# Side-chain replacements in a minibinder against a bacterial dUTPase

The target is a dUTPase from the Terrabacteria group.

Target sequence: MSDDKIVLDELFPLQSGLDEEIASLHHVNYESTHEKRVLALLVELGEFANETRCFKFWSNKGPSPKEVILDEFADALHFFLSLGLELGVSRYSHKFNVTSKDLTTSILNVYELVSKLHDEFDAESYCKAFSAFLNIIPLFDYSSSDVINAYKKKMEVNHNRQKNNY

Starting binder sequence: GLSEKAVEVLEEYRAEIEEAKEEGLSSHYLRVLEEEYTEGDEEAIEALVDAAKGLSVFVMRNEDDEPEGEVFVPRDLFDDAIDAIDELLAAA

The predicted pose of the binder on its target:
């Protein structure tokens, strides 16, 4: 593990810009999309789990390449930042705390905490869910830079899609 | 070393966490209102987060659309946070 914390402050303005662009183009807002964004986050967590293959006890096939797994992790990060903006979060940093080495257990914990956000959405519930998600990073030996750069690459693609009237 | 203001803030944070622990709370937020938020507060928060695992620091906007700092400490980290503060204060 090359880092013991992650600082996400610089990503919030980027996410805010995209969310505002989507809101304008599609006539939505955080209130009207809240449950859809929670569901989208759960879907992205599932795509992440699929690429890790951690739960496929019936298969000898190993996980997908590091970059593929990181790409799906960044997709989930996108929705976490969007949910944070809904609460008014503008800066966020986290000191990693690895409480389980088992990826399946860790992902299930994130699923449980994220699921509740459709119905119980406040700083405490959000922080618990986001912290559990971020604590997965050390399990893959990703650096904070890896995660941040993966997010930024994804953000460039998303902006290009909006500019081209996706 | 930590500044005198950061030491005072850490002592306040320690007392807040001890009270939350004694009350049996599931978590505690170390909230700092913007008008009271100084370089001493930033220094204390940075030192605490660097010293204790699992803490998150985030800034939210209050009802007047002004930023305020917040440190979330879940119950299972109360003792770790207290220990980290004690180590920081002993070194000050």
């Amino acid at each position: 593990m090359s880092d013991d914390k992650i600082v996400l402050d610089e990503l919030f303005p980027l996410q805010s810009g995209l969310d505002e662009e989507i809101a304008s183009l599609h006539h939505v807002n955080y209130e009207s999309t809240h449950e859809k964004r929670v569901l989208a986050l759960l879907v992205e967590l599932g795509e992440f789990a699929n690429e890790t293959r951690c739960f496929k006890f019936w298969s000898n096939k190993g996980p997908s390449p590091k970059e593929v797994i990181l790409d799906e992790f960044a997709d989930a990060l996108h929705f976490f930042l969007s949910l944070g903006l809904e609460l008014g979060v503008s800066r966020y940093s986290h000191k990693f705390n690895v409480t389980s080495k088992d990826l399946t257990t860790s992902i299930l914990n994130v699923y449980e905490l994220v699921s509740k956000l459709h119905d119980e959405f406040d700083a405490e519930s959000y922080c618990k869910a986001f912290s559990a998600f971020l604590n997965i990073i050390p399990l893959f030996d990703y650096s904070s830079s890896d995660v941040i750069n993966a997010y930024k690459k994804k953000m460039e693609v998303n902006h290009n899609r909006q500019k081209n009237n996706y | 070393g930590l500044s005198e203001k950061a030491v005072e803030v850490l002592e306040e944070y320690r007392a807040e966490i001890e009270e939350a622990k004694e009350e049996g709370l599931s978590s505690h937020y170390l909230r700092v209102l913007e008008e009271e938020y100084t370089e001493g507060d930033e220094e204390a928060i940075e030192a605490l987060v660097d010293a204790a695992k699992g803490l998150s620091v985030f800034v939210m906007r209050n009802e007047d659309d002004e930023p305020e700092g917040e440190v979330f400490v879940p119950r299972d980290l109360f003792d770790d946070a207290i220990d980290a503060i004690d180590e920081l204060l002993a070194a000050a």

Every structure and every verdict on binding here comes from a prediction, and none from a measurement.

## The entrance to the second strand

The first trial is G54N, at the start of the binder's second strand, where the glycine makes a main-chain hydrogen bond with the backbone of target K95. Predicted affinity falls sharply. The variant cannot be placed reliably on the target, so there are no new contacts to inspect. Glycine fits tight spaces and adopts backbone angles that other residues find costly, and either property could matter here. The starting design remains the running best.

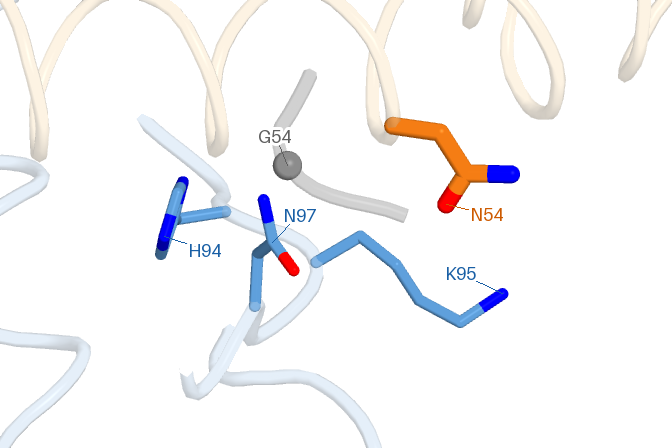
G54N laid onto the earlier design's pose, with the old residue in gray, the new side chain in orange and target H94, K95 and N97 in blue. Each close-up shows one of several predicted models, with close polar atoms joined by dashes; the text goes by what most predictions agree on, which may be fewer bonds.

G54A puts just a methyl group at the same position, opposite the backbone of target K95. This too is predicted to be very harmful, and again no dependable binding arrangement emerges. Since a small nonpolar side chain fares as badly as a polar one, the likely problem is having a side chain here at all.

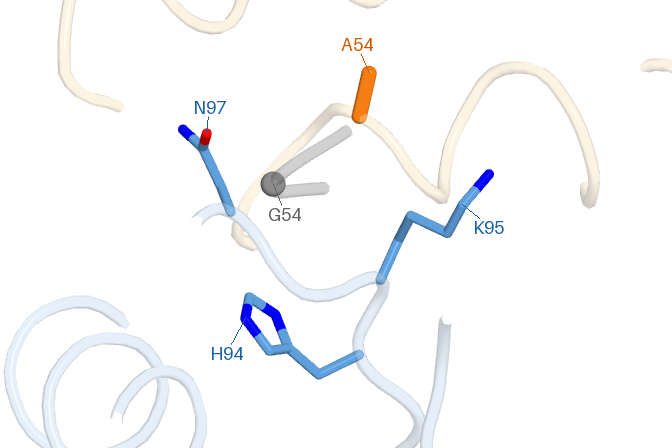
G54A superimposed on the earlier design's pose, beside target H94, K95 and N97.

One residue earlier, K53P replaces a loop lysine that rests against target N97. Predicted affinity rises greatly, and the variant becomes the running best. The proline also rests against N97, while elsewhere binder S27 settles against target E124 and binder F58 loses touch with target A123. With the local partner unchanged, the gain may be conformational: proline restricts the backbone and could hold the loop in a shape that presents the strand for pairing.

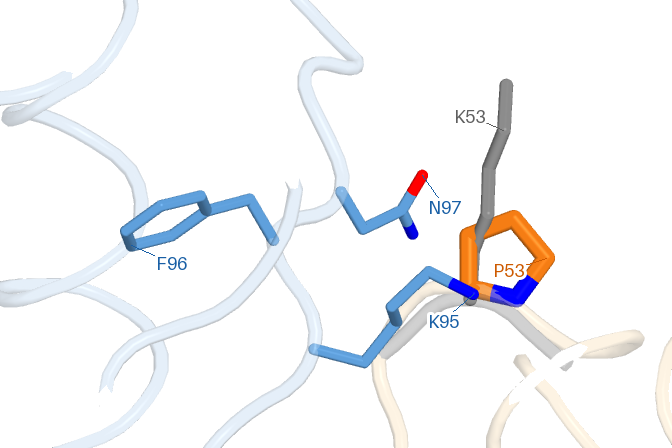
K53P shown with target K95, F96 and N97.

## The helix face and the paired strand

With P53 in place, Y29F removes the hydroxyl from a tyrosine on the binder's first strand. That tyrosine lies against target A123 and hydrogen-bonds to the backbone of E124, both in a helix. The result is a large increase in predicted affinity, and F29 is carried forward. The ring now contacts both A123 and E124. Farther off, binder E34 gains a salt bridge with target R91, and the backbone of binder A52 gains a hydrogen bond to target K95. The hydroxyl's bond may not have repaid the cost of shedding water, and a plain ring probably sits more snugly on the helix.

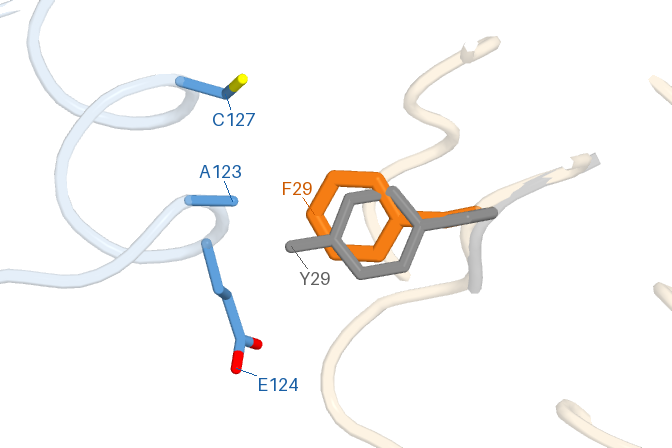
Y29F beside target A123, E124 and C127.

L55T changes a second-strand leucine whose contact with the target is a backbone pairing with K95. Predicted affinity decreases steeply. The threonine keeps that pairing and adds a backbone hydrogen bond to target H94, but binder E34, A52 and M60 lose their respective contacts with target R91, K95 and V89. Such scattered losses suggest that the leucine's nonpolar bulk helps seat the binder, in a way that a shorter, polar side chain cannot.

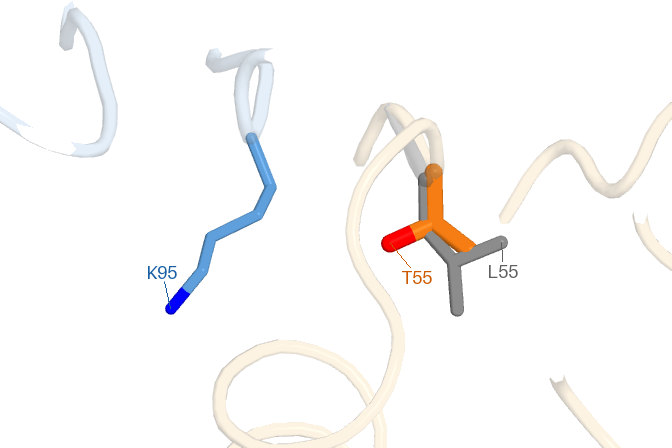
L55T with target K95.

On the binder's third strand, F72Q replaces a ring that lies across E124, C127 and K128 of the target helix. The replacement is predicted to be strongly harmful. Glutamine only grazes those residues, and new contacts from binder V49 to target K95 and from binder F58 to target A123 do not compensate. The cysteine and the aliphatic stems of its charged neighbors probably form a nonpolar patch that suits a broad ring much better than an amide.

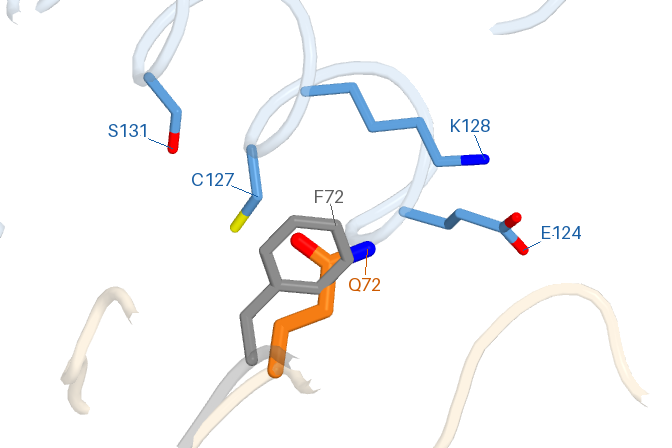
F72Q among target E124, C127, K128 and S131.

At the far end of the second strand, R61L replaces an arginine whose backbone hydrogen-bonds with that of target G88. Predicted affinity is essentially unchanged, and the running best keeps R61. Leucine makes the same bond. Because the interaction belongs to the main chain, the arginine's charge appears dispensable.

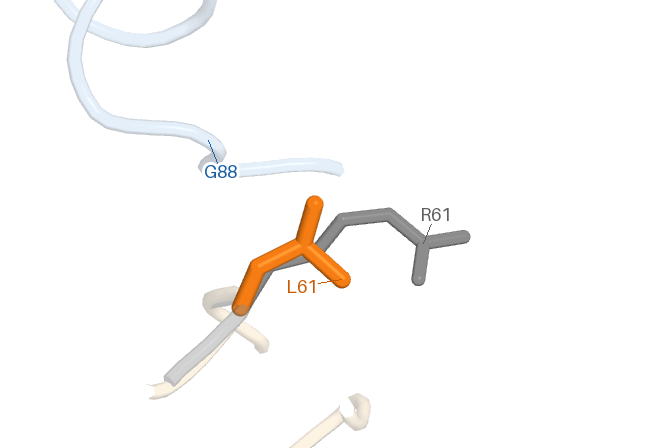
R61L next to target G88.

F29V shrinks the binder side chain that covers target A123 and E124. Predicted affinity falls a long way. Valine still reaches E124 but no longer A123. Binder S26 loses its hydrogen bond to E124, S27 loses its close fit against that residue, and the salt bridge from binder E34 to target R91 disappears. Taken with the tyrosine, this suggests that the site needs the reach of an aromatic ring without a polar tip.

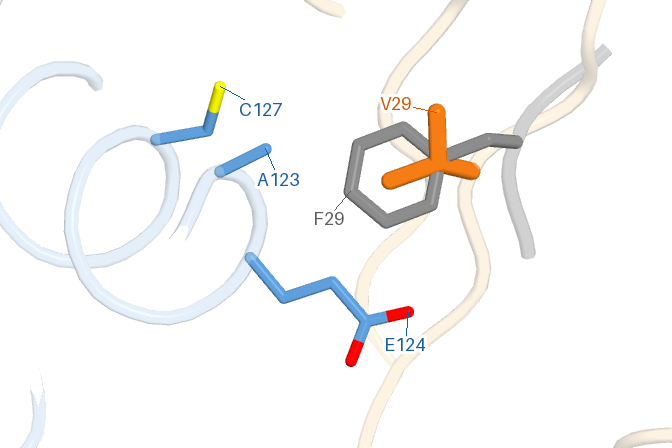
F29V beside target A123, E124 and C127.

## Along the target's strand

V59E introduces a negative charge on the binder's second strand, where valine pairs with the backbone of target S90 and R91 and leans against R91. Predicted affinity decreases. The glutamate keeps these contacts and even forms a salt bridge with R91, but binder E34 loses its own bridge to that arginine. One ion pair seems simply to be traded for another, at the price of a valine well suited to a strand.

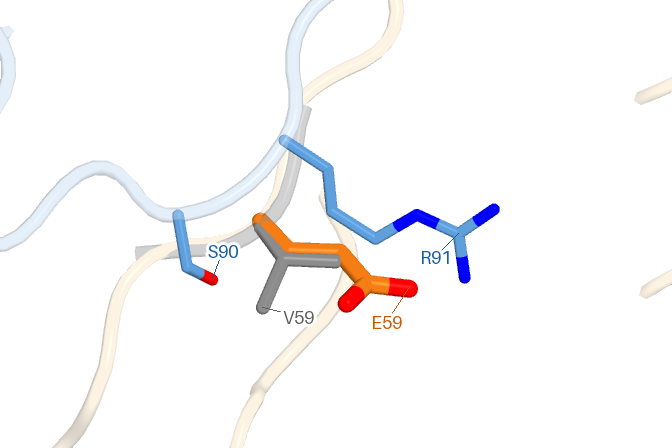
V59E opposite target S90 and R91.

L55E places a carboxylate where the binder's leucine pairs with the main chain of target K95. A severe fall in predicted affinity follows, and the complex can no longer be modelled with any certainty. There are no contacts to interpret, but a charge would be costly if this side chain normally occupies nonpolar surroundings, as the threonine result suggests.

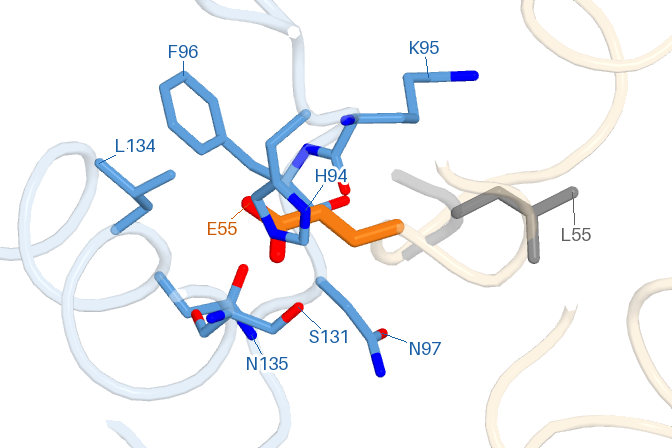
L55E laid onto the earlier design's pose, with target H94, K95, F96, N97, S131, L134 and N135.

V59K puts a positive charge in place of the valine that pairs with target S90 and R91 and lies against the arginine. It is predicted to be harmful. Lysine preserves the local pairing but brings its charge close to R91, and the losses elsewhere include the binder's E34 salt bridge and the bond from binder R61 to target G88. Repulsion may contribute, but since either charge does worse than valine, the shared explanation is more likely the loss of a compact, β-branched residue that steadies the strand.

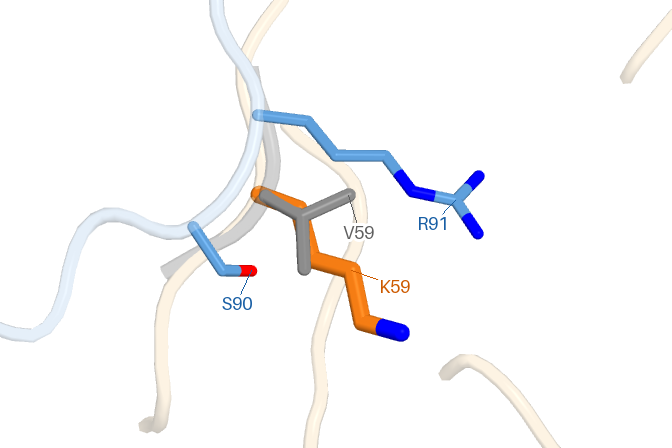
V59K opposite target S90 and R91.

In the middle of the same binder strand, V57T swaps a methyl for a hydroxyl on the residue paired with the backbone of target S93. This replacement is predicted to be harmless, though it brings no clear gain, so V57 stays. Threonine retains the pairing and adds a side-chain hydrogen bond to S93. It has valine's branched shape, and its new bond is probably worth about as much as the bonds to water that it displaces.

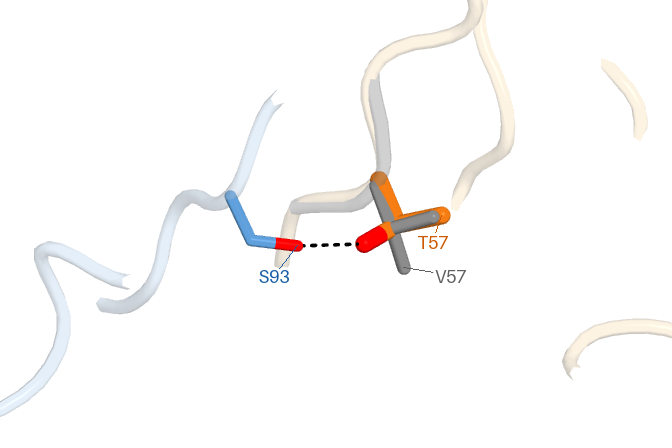
V57T across from target S93.

## The rim of the interface

S26Y replaces a binder loop serine that hydrogen-bonds to target E124. Predicted affinity falls. The tyrosine makes only glancing contact with target E124 and K128, and the hydrogen bond is gone. Its hydroxyl presumably sits too far from the backbone to take over the serine's role, while the ring finds little to lie on.

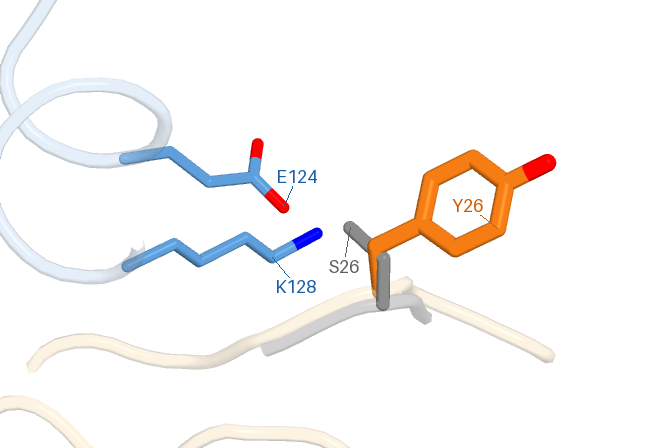
S26Y near target E124 and K128.

In the loop leading into the binder's second strand, A52Y enlarges an alanine whose backbone hydrogen-bonds to target K95. Predicted affinity decreases sharply. The tyrosine merely brushes K95 and no longer makes the bond. That loss alone does not explain the result, since the same bond disappears harmlessly with V57T. The bulky ring may instead disturb the shape of the loop.

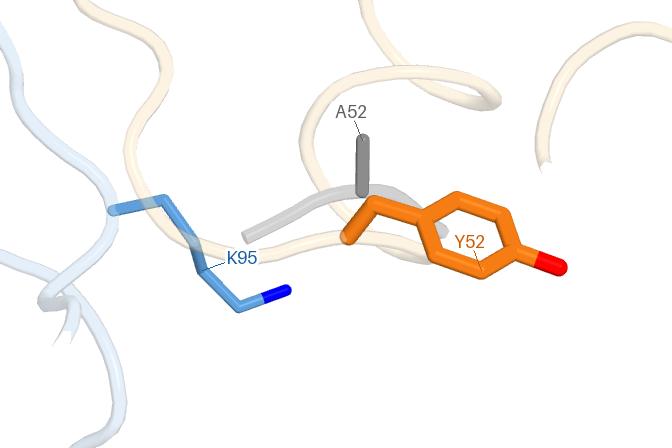
A52Y with target K95.

L55A trims the binder leucine paired with the backbone of target K95 down to a methyl group. The predicted effect is very harmful. The pairing survives, although binder A52 loses its bond to K95, so the contacts explain little. Alanine adds neither charge nor polarity, which points to missing hydrophobic bulk as the fault it shares with threonine and glutamate. That bulk may support the binder's own structure at this end of the strand.

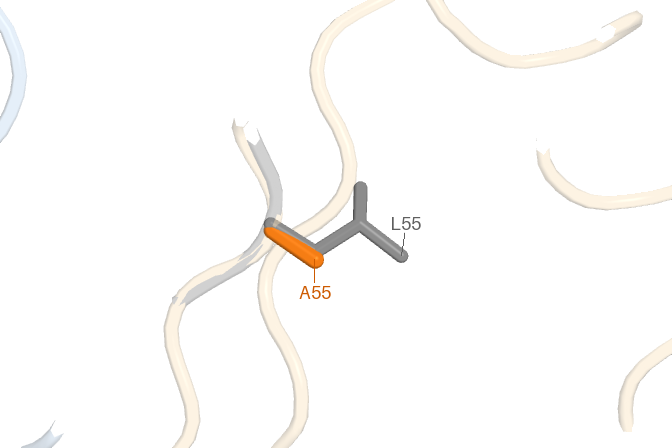
L55A in close-up, with no target residue near enough to be drawn.

G69V adds a side chain on the binder's third strand, where the glycine has no consistent contact with the target. Predicted affinity increases, and this variant takes over as the running best. The valine only just reaches target R91, which seems too little to account for the gain. A plausible reason is that valine favors strand geometry far more than glycine does, and so firms up the binder's sheet.

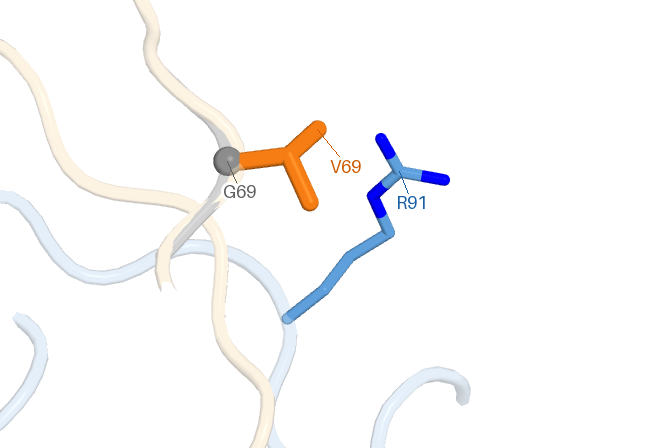
G69V near target R91.

On that background, A52M puts a long, flexible side chain on the loop residue whose backbone bonds to target K95. Predicted affinity holds about level, and the running best retains A52. Methionine preserves the hydrogen bond. Size alone is therefore unlikely to be the trouble with tyrosine, and an unbranched chain can probably bend out of the way where a rigid ring cannot.

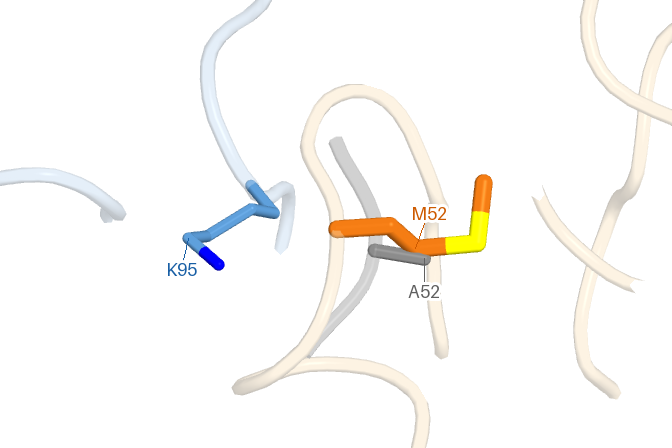
A52M with target K95.

## What the target wants from a binder

The best design overall is Y29F+K53P+G69V. Its predicted affinity is far above that of the starting design, and its interface is modelled with confidence.

Final binder sequence: GLSEKAVEVLEEYRAEIEEAKEEGLSSHFLRVLEEEYTEGDEEAIEALVDAAPGLSVFVMRNEDDEPEVEVFVPRDLFDDAIDAIDELLAAA

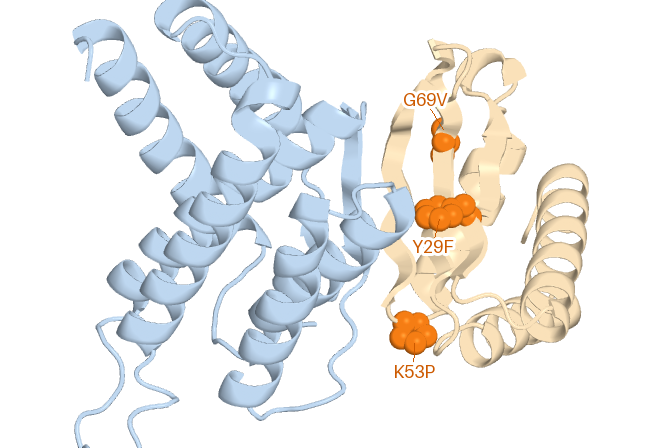
The whole final complex, with the target in pale blue, the binder in pale orange and the side chains of Y29F+K53P+G69V as orange spheres.

The predictions favor a binder that lays a strand, here residues 54 to 61, along the target's backbone from G88 to K95. The entrance to that strand is especially demanding: it does best with proline at 53, glycine at 54 and leucine at 55, while position 52 accepts alanine or methionine but not tyrosine. Farther along, valine or threonine serves at 57, valine is preferred to glutamate or lysine at 59, and 61 takes arginine or leucine alike. Valine is also favored over glycine at 69 on the third strand.

Against the target helix, the predictions favor nonpolar aromatic rings, with binder F29 on target A123 and E124, and binder F72 across target E124, C127 and K128. A small hydrogen-bonding serine suits binder position 26. Binder S27, S56, F58 and M60 also make side-chain contacts in the modelled interface, as does E34 with target R91, though no trial tests them directly.

The replacements to avoid, by these predictions, are those that add a side chain at 54, take nonpolar bulk from 29, 55 or 72, put a charge at 55 or 59, or set a large ring at 26 or 52. An extra hydrogen bond or salt bridge does not by itself raise predicted affinity, which appears to depend more on a well-supported strand and closely fitting nonpolar side chains.